Student: A histidine sits on one of the target's helices, close to several hydrophobic side chains. The target is the RNA polymerase RPB5 homolog of African swine fever virus: MAMQKLFTYIYEFIEYRKMVLLEEKVPYDKFVQMVLNTGFFRINAETLNHGIVSVFIFGANGKYVHHGGDMRTLLTNTLNEKKHYEELILIVDKPVLSKKNILDIIVEQRAANPTIVINIYPYHLFCINIPKVSAIPKHKLITQEEAQEFLGREYLQPQDLMQISASDPPVVWLGGRPGDFVQIERPSETAMHAVVIRFITKSKI

The starting design is a 67-residue minibinder: RRRRFRRRRRRWRRERGDDDYEDFLIYIKVVLDYIISDSLTDEERRFYWNNLSEEEKEEARIILAEQ

The predicted pose of the binder on its target:
């Protein structure tokens, strides 16, 4: 199991997104105890916009990933804390992503909380520093102003751009959302700087 | 086919160590998530696939077959 890798790379993820931890980092042993005994470990971080991102790392076999009622209660209580939550990130074992009872709760919570982003991802996306994976080209978010300048210069409309899913691994690490634009540096044998812009769309989950 | 995959993974661990193999497996899973996403054209998908080493392609095929 990749518990050590999750522990290592979740903090690299938080750093990559330029977020600040709201609590002290716990020792690895306490992280493991919390996942096993409570069913999840929770990390709260503040964004550059002073919103809160809350990361939940769930154990593979705990009640929260087996019973929709337990997941519903956890998310409802979290969201009723009346904090400036910007995003909830739920990190689970991959089979959980096929559990309709859990996914239905995610859909329900999104509908009840339309201003908060609620995402669910498998462990392996947080077991390696994705921005450092050489096989994946460099991705970065650009501002709406930067995107509009590119579109104007190239005589393009947003619908002329290819799309990229908010669940694509580099976009997950960037924190890109539907409606954002991503710049991608494509390798080129002609030594041309192959920079492309893509429009981020909703993930299937 | 599962017996052949398990034998190859066992050989991998002997030659490279358990931590190195786990890192390699995670790396390939992430790269596959990118390559097989609906976000790439067939041309781009072929390009990034062809940039994988034969060793990386072999592990990717195993992962895809397990899905």
């Amino acid at each position: 199991m990749a518990m050590q890798k999750l522990f290592t790379y979740i903090y690299e993820f938080i750093e990559y997104r330029k977020m600040v931890l709201l609590e002290e980092k716990v020792p690895y042993d306490k992280f493991v105890q919390m996942v096993l005994n409570t069913g999840f470990f929770r990390i709260n971080a503040e964004t550059l916009n002073h919103g809160i991102v809350s990361v939940f790392i769930f154990g593979a076999n705990g009640k929260y990933v087996h019973h929709g009622g337990d997941m519903r209660t956890l998310l409802t209580n979290t969201l009723n804390e009346k904090k400036h939550y910007e995003e909830l990130i739920l990190i689970v074992d991959k089979p959980v992503l096929s559990k309709k009872n859990i996914l239905d709760i995610i859909v329900e919570q999104r509908a009840a909380n339309p201003t908060i982003v609620i995402n669910i991802y498998p462990y392996h996306l947080f077991c390696i520093n994705i921005p450092k994976v050489s096989a994946i080209p460099k991705h970065k978010l650009i501002t709406q102003e930067e995107a509009q300048e590119f579109l104007g210069r190239e005589y393009l409309q947003p619908q002329d751009l290819m799309q990229i899913s908010a669940s694509d691994p580099p976009v997950v690490w960037l924190g890109g959302r539907p409606g954002d634009f991503v710049q991608i540096e494509r390798p080129s044998e002609t030594a041309m700087h192959a920079v492309v812009i893509r429009f981020i769309t909703k993930s299937k989950i | 086919r599962r017996r052949r995959f398990r034998r190859r993974r066992r050989r991998w661990r002997r030659e490279r160590g358990d931590d190195d193999y786990e890192d390699f497996l995670i790396y390939i899973k992430v790269v596959l998530d990118y390559i097989i996403s609906d976000s790439l054209t067939d041309e781009e998908r072929r390009f990034y696939w062809n940039n994988l080493s034969e060793e990386e392609k072999e592990e990717a095929r195993i992962i895809l077959a397990e899905q």

How do they meet?

Tutor: The binder's second helix lies along that histidine, H124, and the following loop and third helix reach target residues D168, R186 and R198. Every structure and binding outcome here is a prediction, with no measured affinity behind it. Each round alters the best design so far, the template.

Student: Round one is D33L. Binder D33 hydrogen-bonds to target H124 and rests against P169. What happens?

Tutor: Computed binding goes down sharply, and the binder has no reliable placement. Leucine is similar in size but cannot accept a hydrogen bond, so H124 probably needs a polar partner here.

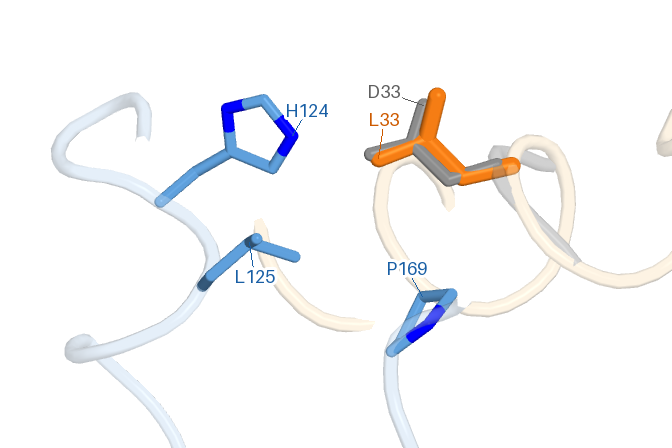
D33L beside target H124, L125 and P169, with the old side chain gray, the new one orange and target residues blue. Each close-up shows one of several predicted models, with close polar atoms joined by dashes; the text follows the consensus of the predictions, so the two can differ.

Student: Round two is K29L/F47Y/Q67E. Binder K29 leans on target H124, F47 on P187, and Q67 grazes K94.

Tutor: Predicted binding is essentially unchanged, so the template stays. L29 and Y47 keep the same partners, which may explain the tolerance, while E67 makes no lasting contact.

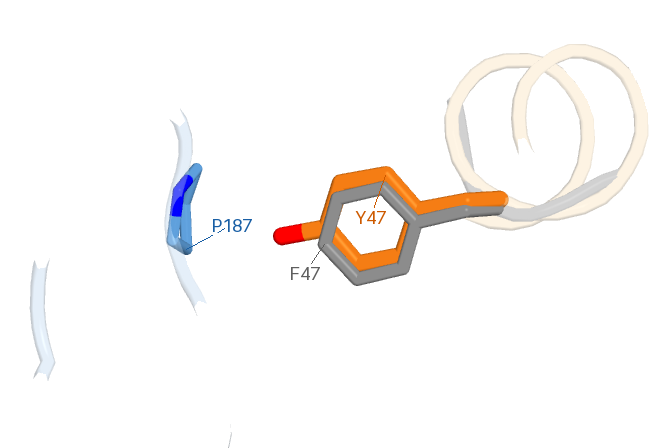
F47Y beside target P187.

Student: Round three is Y34F. This second-helix tyrosine lies against target I136, P137, H139 and P170.

Tutor: It is predicted to be harmless, without a gain, and is not kept. Phenylalanine touches the same residues, suggesting that the ring does the packing and the hydroxyl is dispensable.

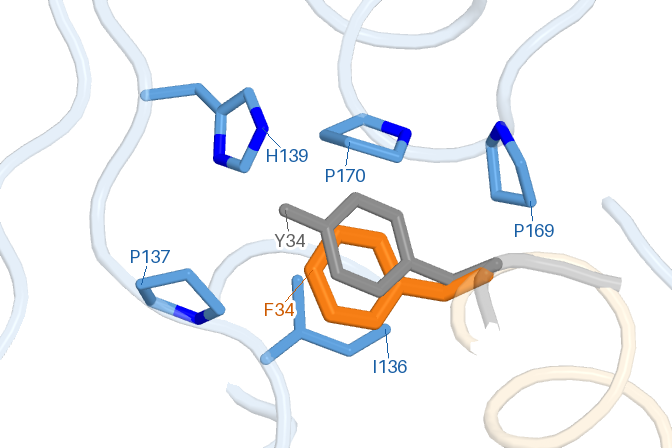
Y34F among target I136, P137, H139, P169 and P170.

Student: What about D23N in round four? Binder D23, early in the second helix, forms a salt bridge with target K5.

Tutor: Computed binding holds level, and the template stands. Asparagine hydrogen-bonds to K5, so a neutral polar partner seems sufficient.

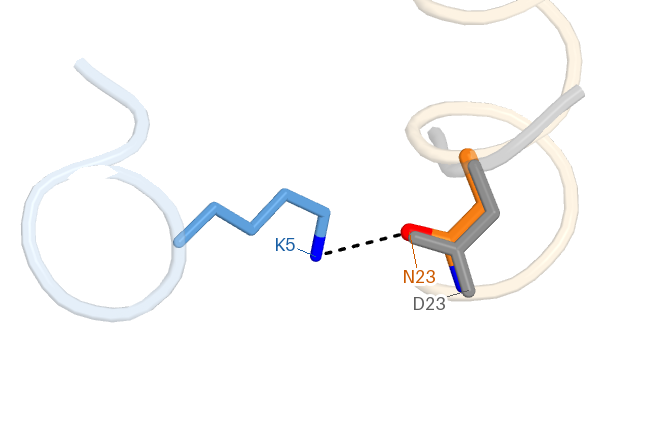
D23N beside target K5.

Student: Round five is V31M/Y34F/F47Y. Binder V31 touches target A135, Y34 the patch around I136, and F47 touches P187.

Tutor: Predicted binding is improved, and this becomes the template. M31 reaches I136 as well as A135, F34 holds I136 and P137, and Y47 only brushes P187. The longer, flexible methionine plausibly covers more hydrophobic surface. The other two substitutions appeared in neutral rounds, but V31M is not tested alone, so the credit belongs to the combination.

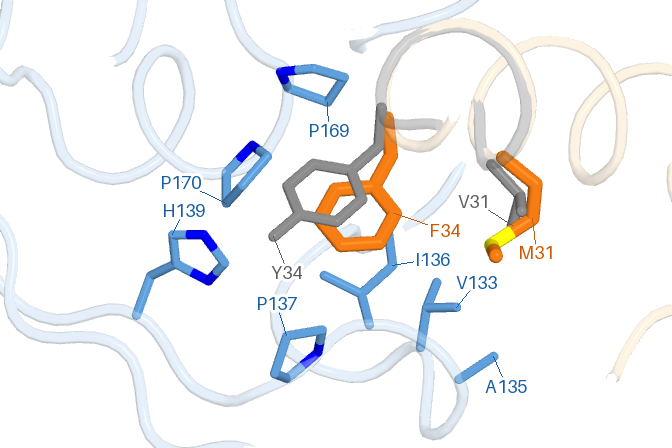
Y34F and V31M near target V133, A135, I136, P137 and H139.

Student: Round six is I26Y/D33F/Q67D. Binder I26 nestles against target K5, C127 and I128, D33 bonds to H124, and Q67 skims K94.

Tutor: The set is predicted to be very harmful, leaving no trustworthy arrangement of the complex. As in round one, a hydrophobic residue replaces D33, which may be enough, though the bulky Y26 could also contribute.

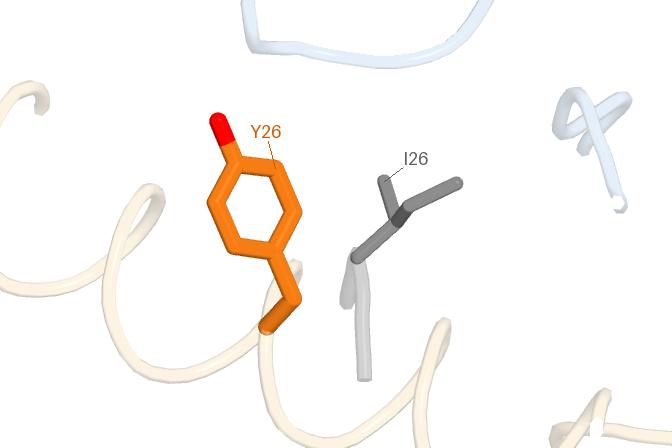
I26Y, with the old binder laid onto the new pose and no target residue near enough to draw.

Student: Round seven is R8F, in the binder's first helix. The arginine has no stable contact with the target.

Tutor: Computed binding goes up slightly, and F8 joins the template. It has no stable contact either, so the interface does not explain the gain.

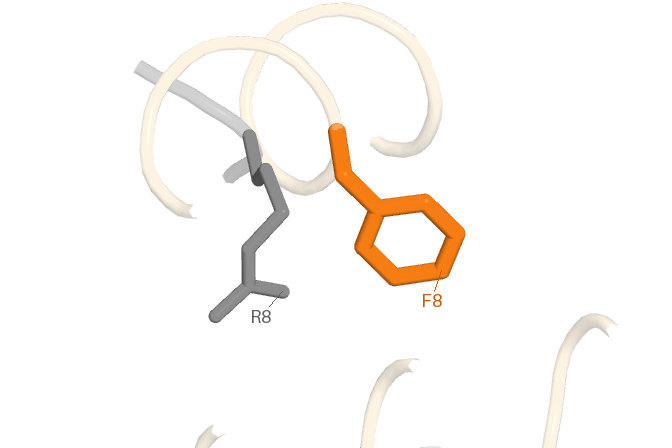
R8F, with no target residue near enough to draw.

Student: Round eight is D23N/K29L/D38M. Binder D23 pairs with target K5, K29 rests on H124, and D38, in the loop, forms a salt bridge with K204.

Tutor: Predicted binding is about unchanged, and nothing is carried forward. N23 hydrogen-bonds to K5, L29 stays on H124, and M38 lets go of the target. Binder D19 now pairs with K5, perhaps offsetting the lost charges.

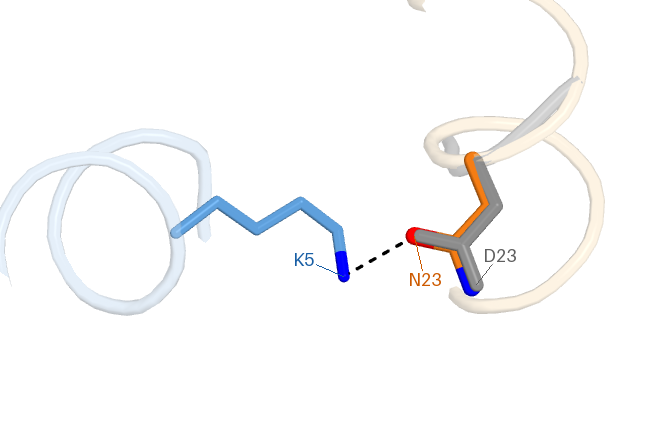
D23N next to target K5.

Student: Round nine is E44D. Binder E44, in the third helix, forms salt bridges with target R186 and R198.

Tutor: Computed binding goes down, so E44 stays. Aspartate still pairs with both arginines, but the binder's loop loses the D38 bridge to K204 and the S39 backbone hydrogen bond to R198. Each is also lost in a neutral round, so the cause may instead be poorer geometry from the shorter side chain.

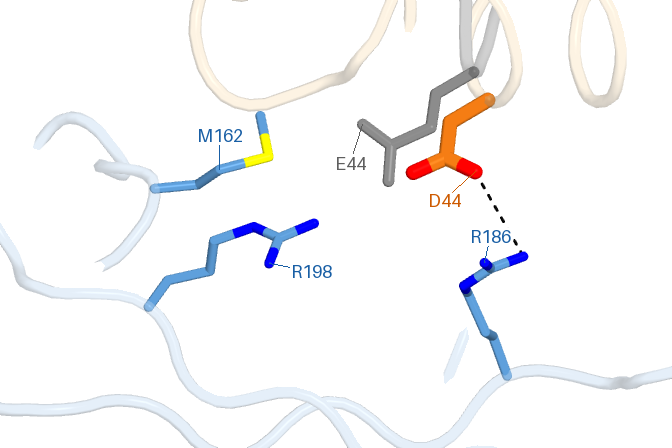
E44D with target M162, R186 and R198.

Student: Round ten is K29L alone, changing the second-helix lysine that lies against target H124.

Tutor: Predicted binding hardly moves, and the template keeps lysine. Leucine also lies against H124, suggesting that this contact uses lysine's hydrocarbon stem more than its charge.

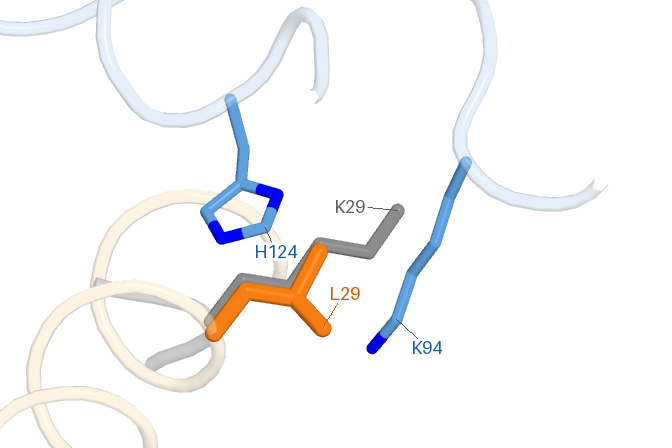
K29L beside target K94 and H124.

Student: Round eleven is E22W/K29W/E44Q. Binder E22 touches target M1 and hydrogen-bonds to the backbone of A2, K29 meets H124, and E44 holds the two arginines.

Tutor: Predicted binding is greatly reduced, and no dependable pose emerges. Glutamine removes the charge facing the arginines, and two tryptophans may crowd the interface, but their effects cannot be separated.

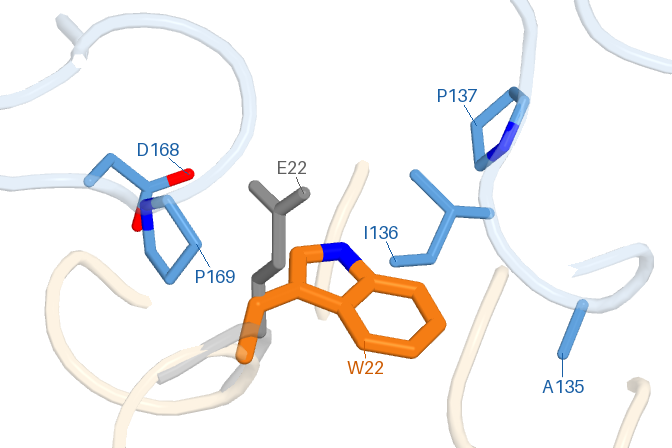
E22W, with the old binder laid onto the new pose, near target A135, I136, P137, D168 and P169.

Student: Round twelve is F24L/D38I/N51R. Binder D38 pairs with target K204, while F24 and N51, in the second and third helices, have no regular target partner.

Tutor: This combination is predicted to be harmful and is dropped. None of the new residues holds on to the target. Round eight tolerates losing the K204 bridge, so that alone is a weak explanation. Branched isoleucine might strain the loop, or the other substitutions might disturb the helices.

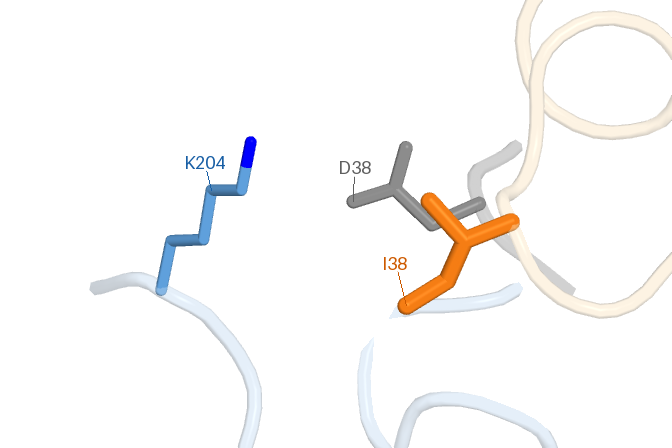
D38I beside target K204.

Student: Round thirteen is S37H. This serine in the binder's loop hydrogen-bonds to target D168.

Tutor: Predicted binding is reduced, so serine remains. Histidine presses against target S165 and D168 and hydrogen-bonds to S167 instead, while binder E43 comes close to the like-charged target E189. A small hydroxyl bonded to D168 probably fits better than a ring, despite the ring's added contacts.

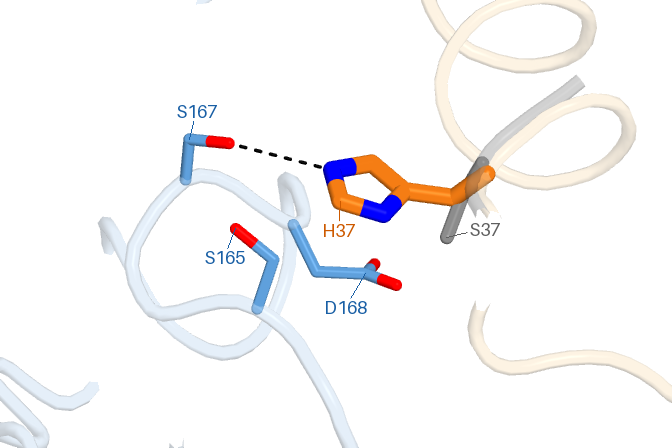
S37H with target S165, S167 and D168.

Student: Round fourteen is S39A. Binder S39 touches target I164 and hydrogen-bonds to D168 and the S165 backbone, while its own backbone bonds to R198.

Tutor: It is predicted to be slightly helpful and enters the template. Alanine keeps the I164 contact and the backbone bond, although the hydroxyl's bonds and the D38 bridge to K204 disappear. Burying a hydroxyl means stripping away its water, and those bonds may not have repaid that cost.

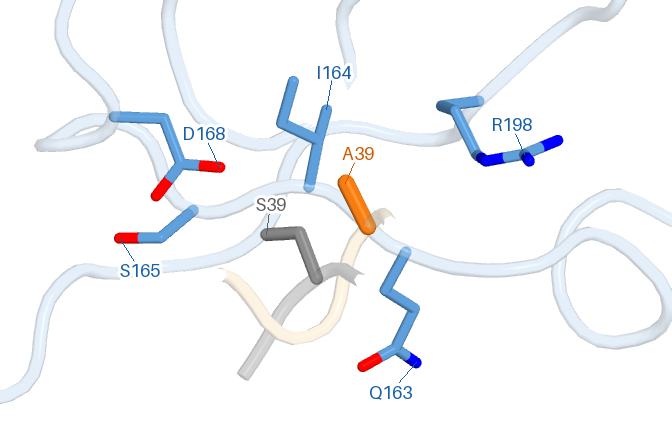
S39A among target Q163, I164, S165, D168 and R198.

Student: Round fifteen puts K29L on this template, where the lysine still contacts target H124.

Tutor: Computed binding stays about the same, and the substitution is left out. Leucine preserves the H124 contact, again implying that charge matters little there. Binder E22 gains a salt bridge to target K5, with no net benefit.

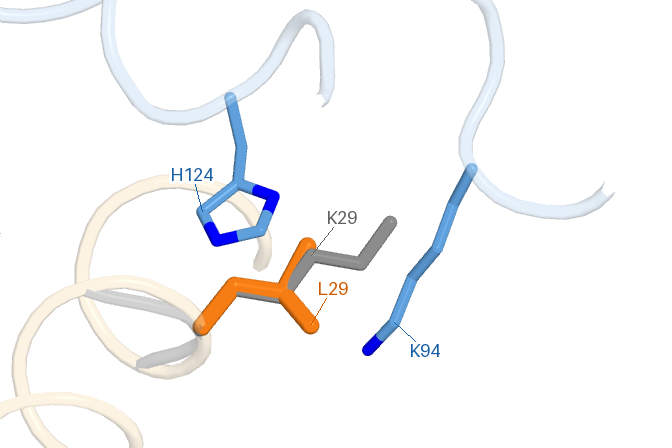
K29L near target K94 and H124.

Student: Which design is best overall?

Tutor: The one carrying R8F/V31M/Y34F/S39A/F47Y. Its interface is modelled with confidence, and its predicted binding is greatly improved over the start. Its sequence is: RRRRFRRFRRRWRRERGDDDYEDFLIYIKVMLDFIISDALTDEERRYYWNNLSEEEKEEARIILAEQ

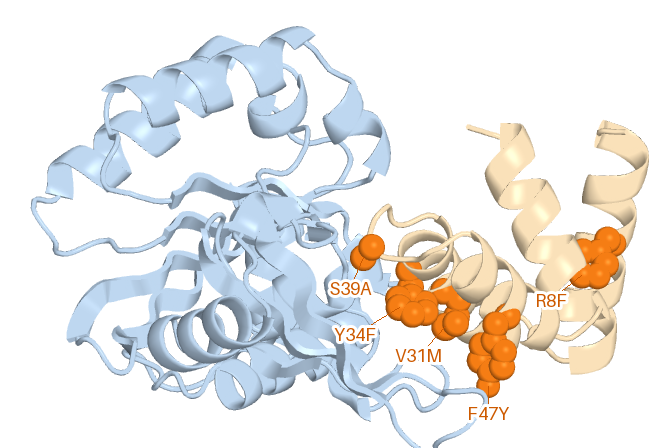
The final complex, with the target pale blue, the binder pale orange and side chains that differ from the start as orange spheres.

Student: So what does this target want from a binder?

Tutor: The predictions favor a hydrophobic helix face with precise polar anchors. Binder I26, Y27 and V30 cover target C127, I128, I130 and V133, though none is tested alone. Methionine at 31 and an aromatic ring at 34 suit target A135, I136 and P137, and aromatics at 47 and 48 rest on target prolines. The favored anchors are aspartate at 33 for H124, serine at 37 for D168, and glutamate at 44 for R186 and R198. At 39, alanine is slightly preferred against I164.

The charges at binder positions 23 and 29 appear optional. The predictions disfavor hydrophobic residues at 33, a shorter acid at 44 and a bulky histidine at 37, and both combinations that add two new aromatics to the second helix fare badly.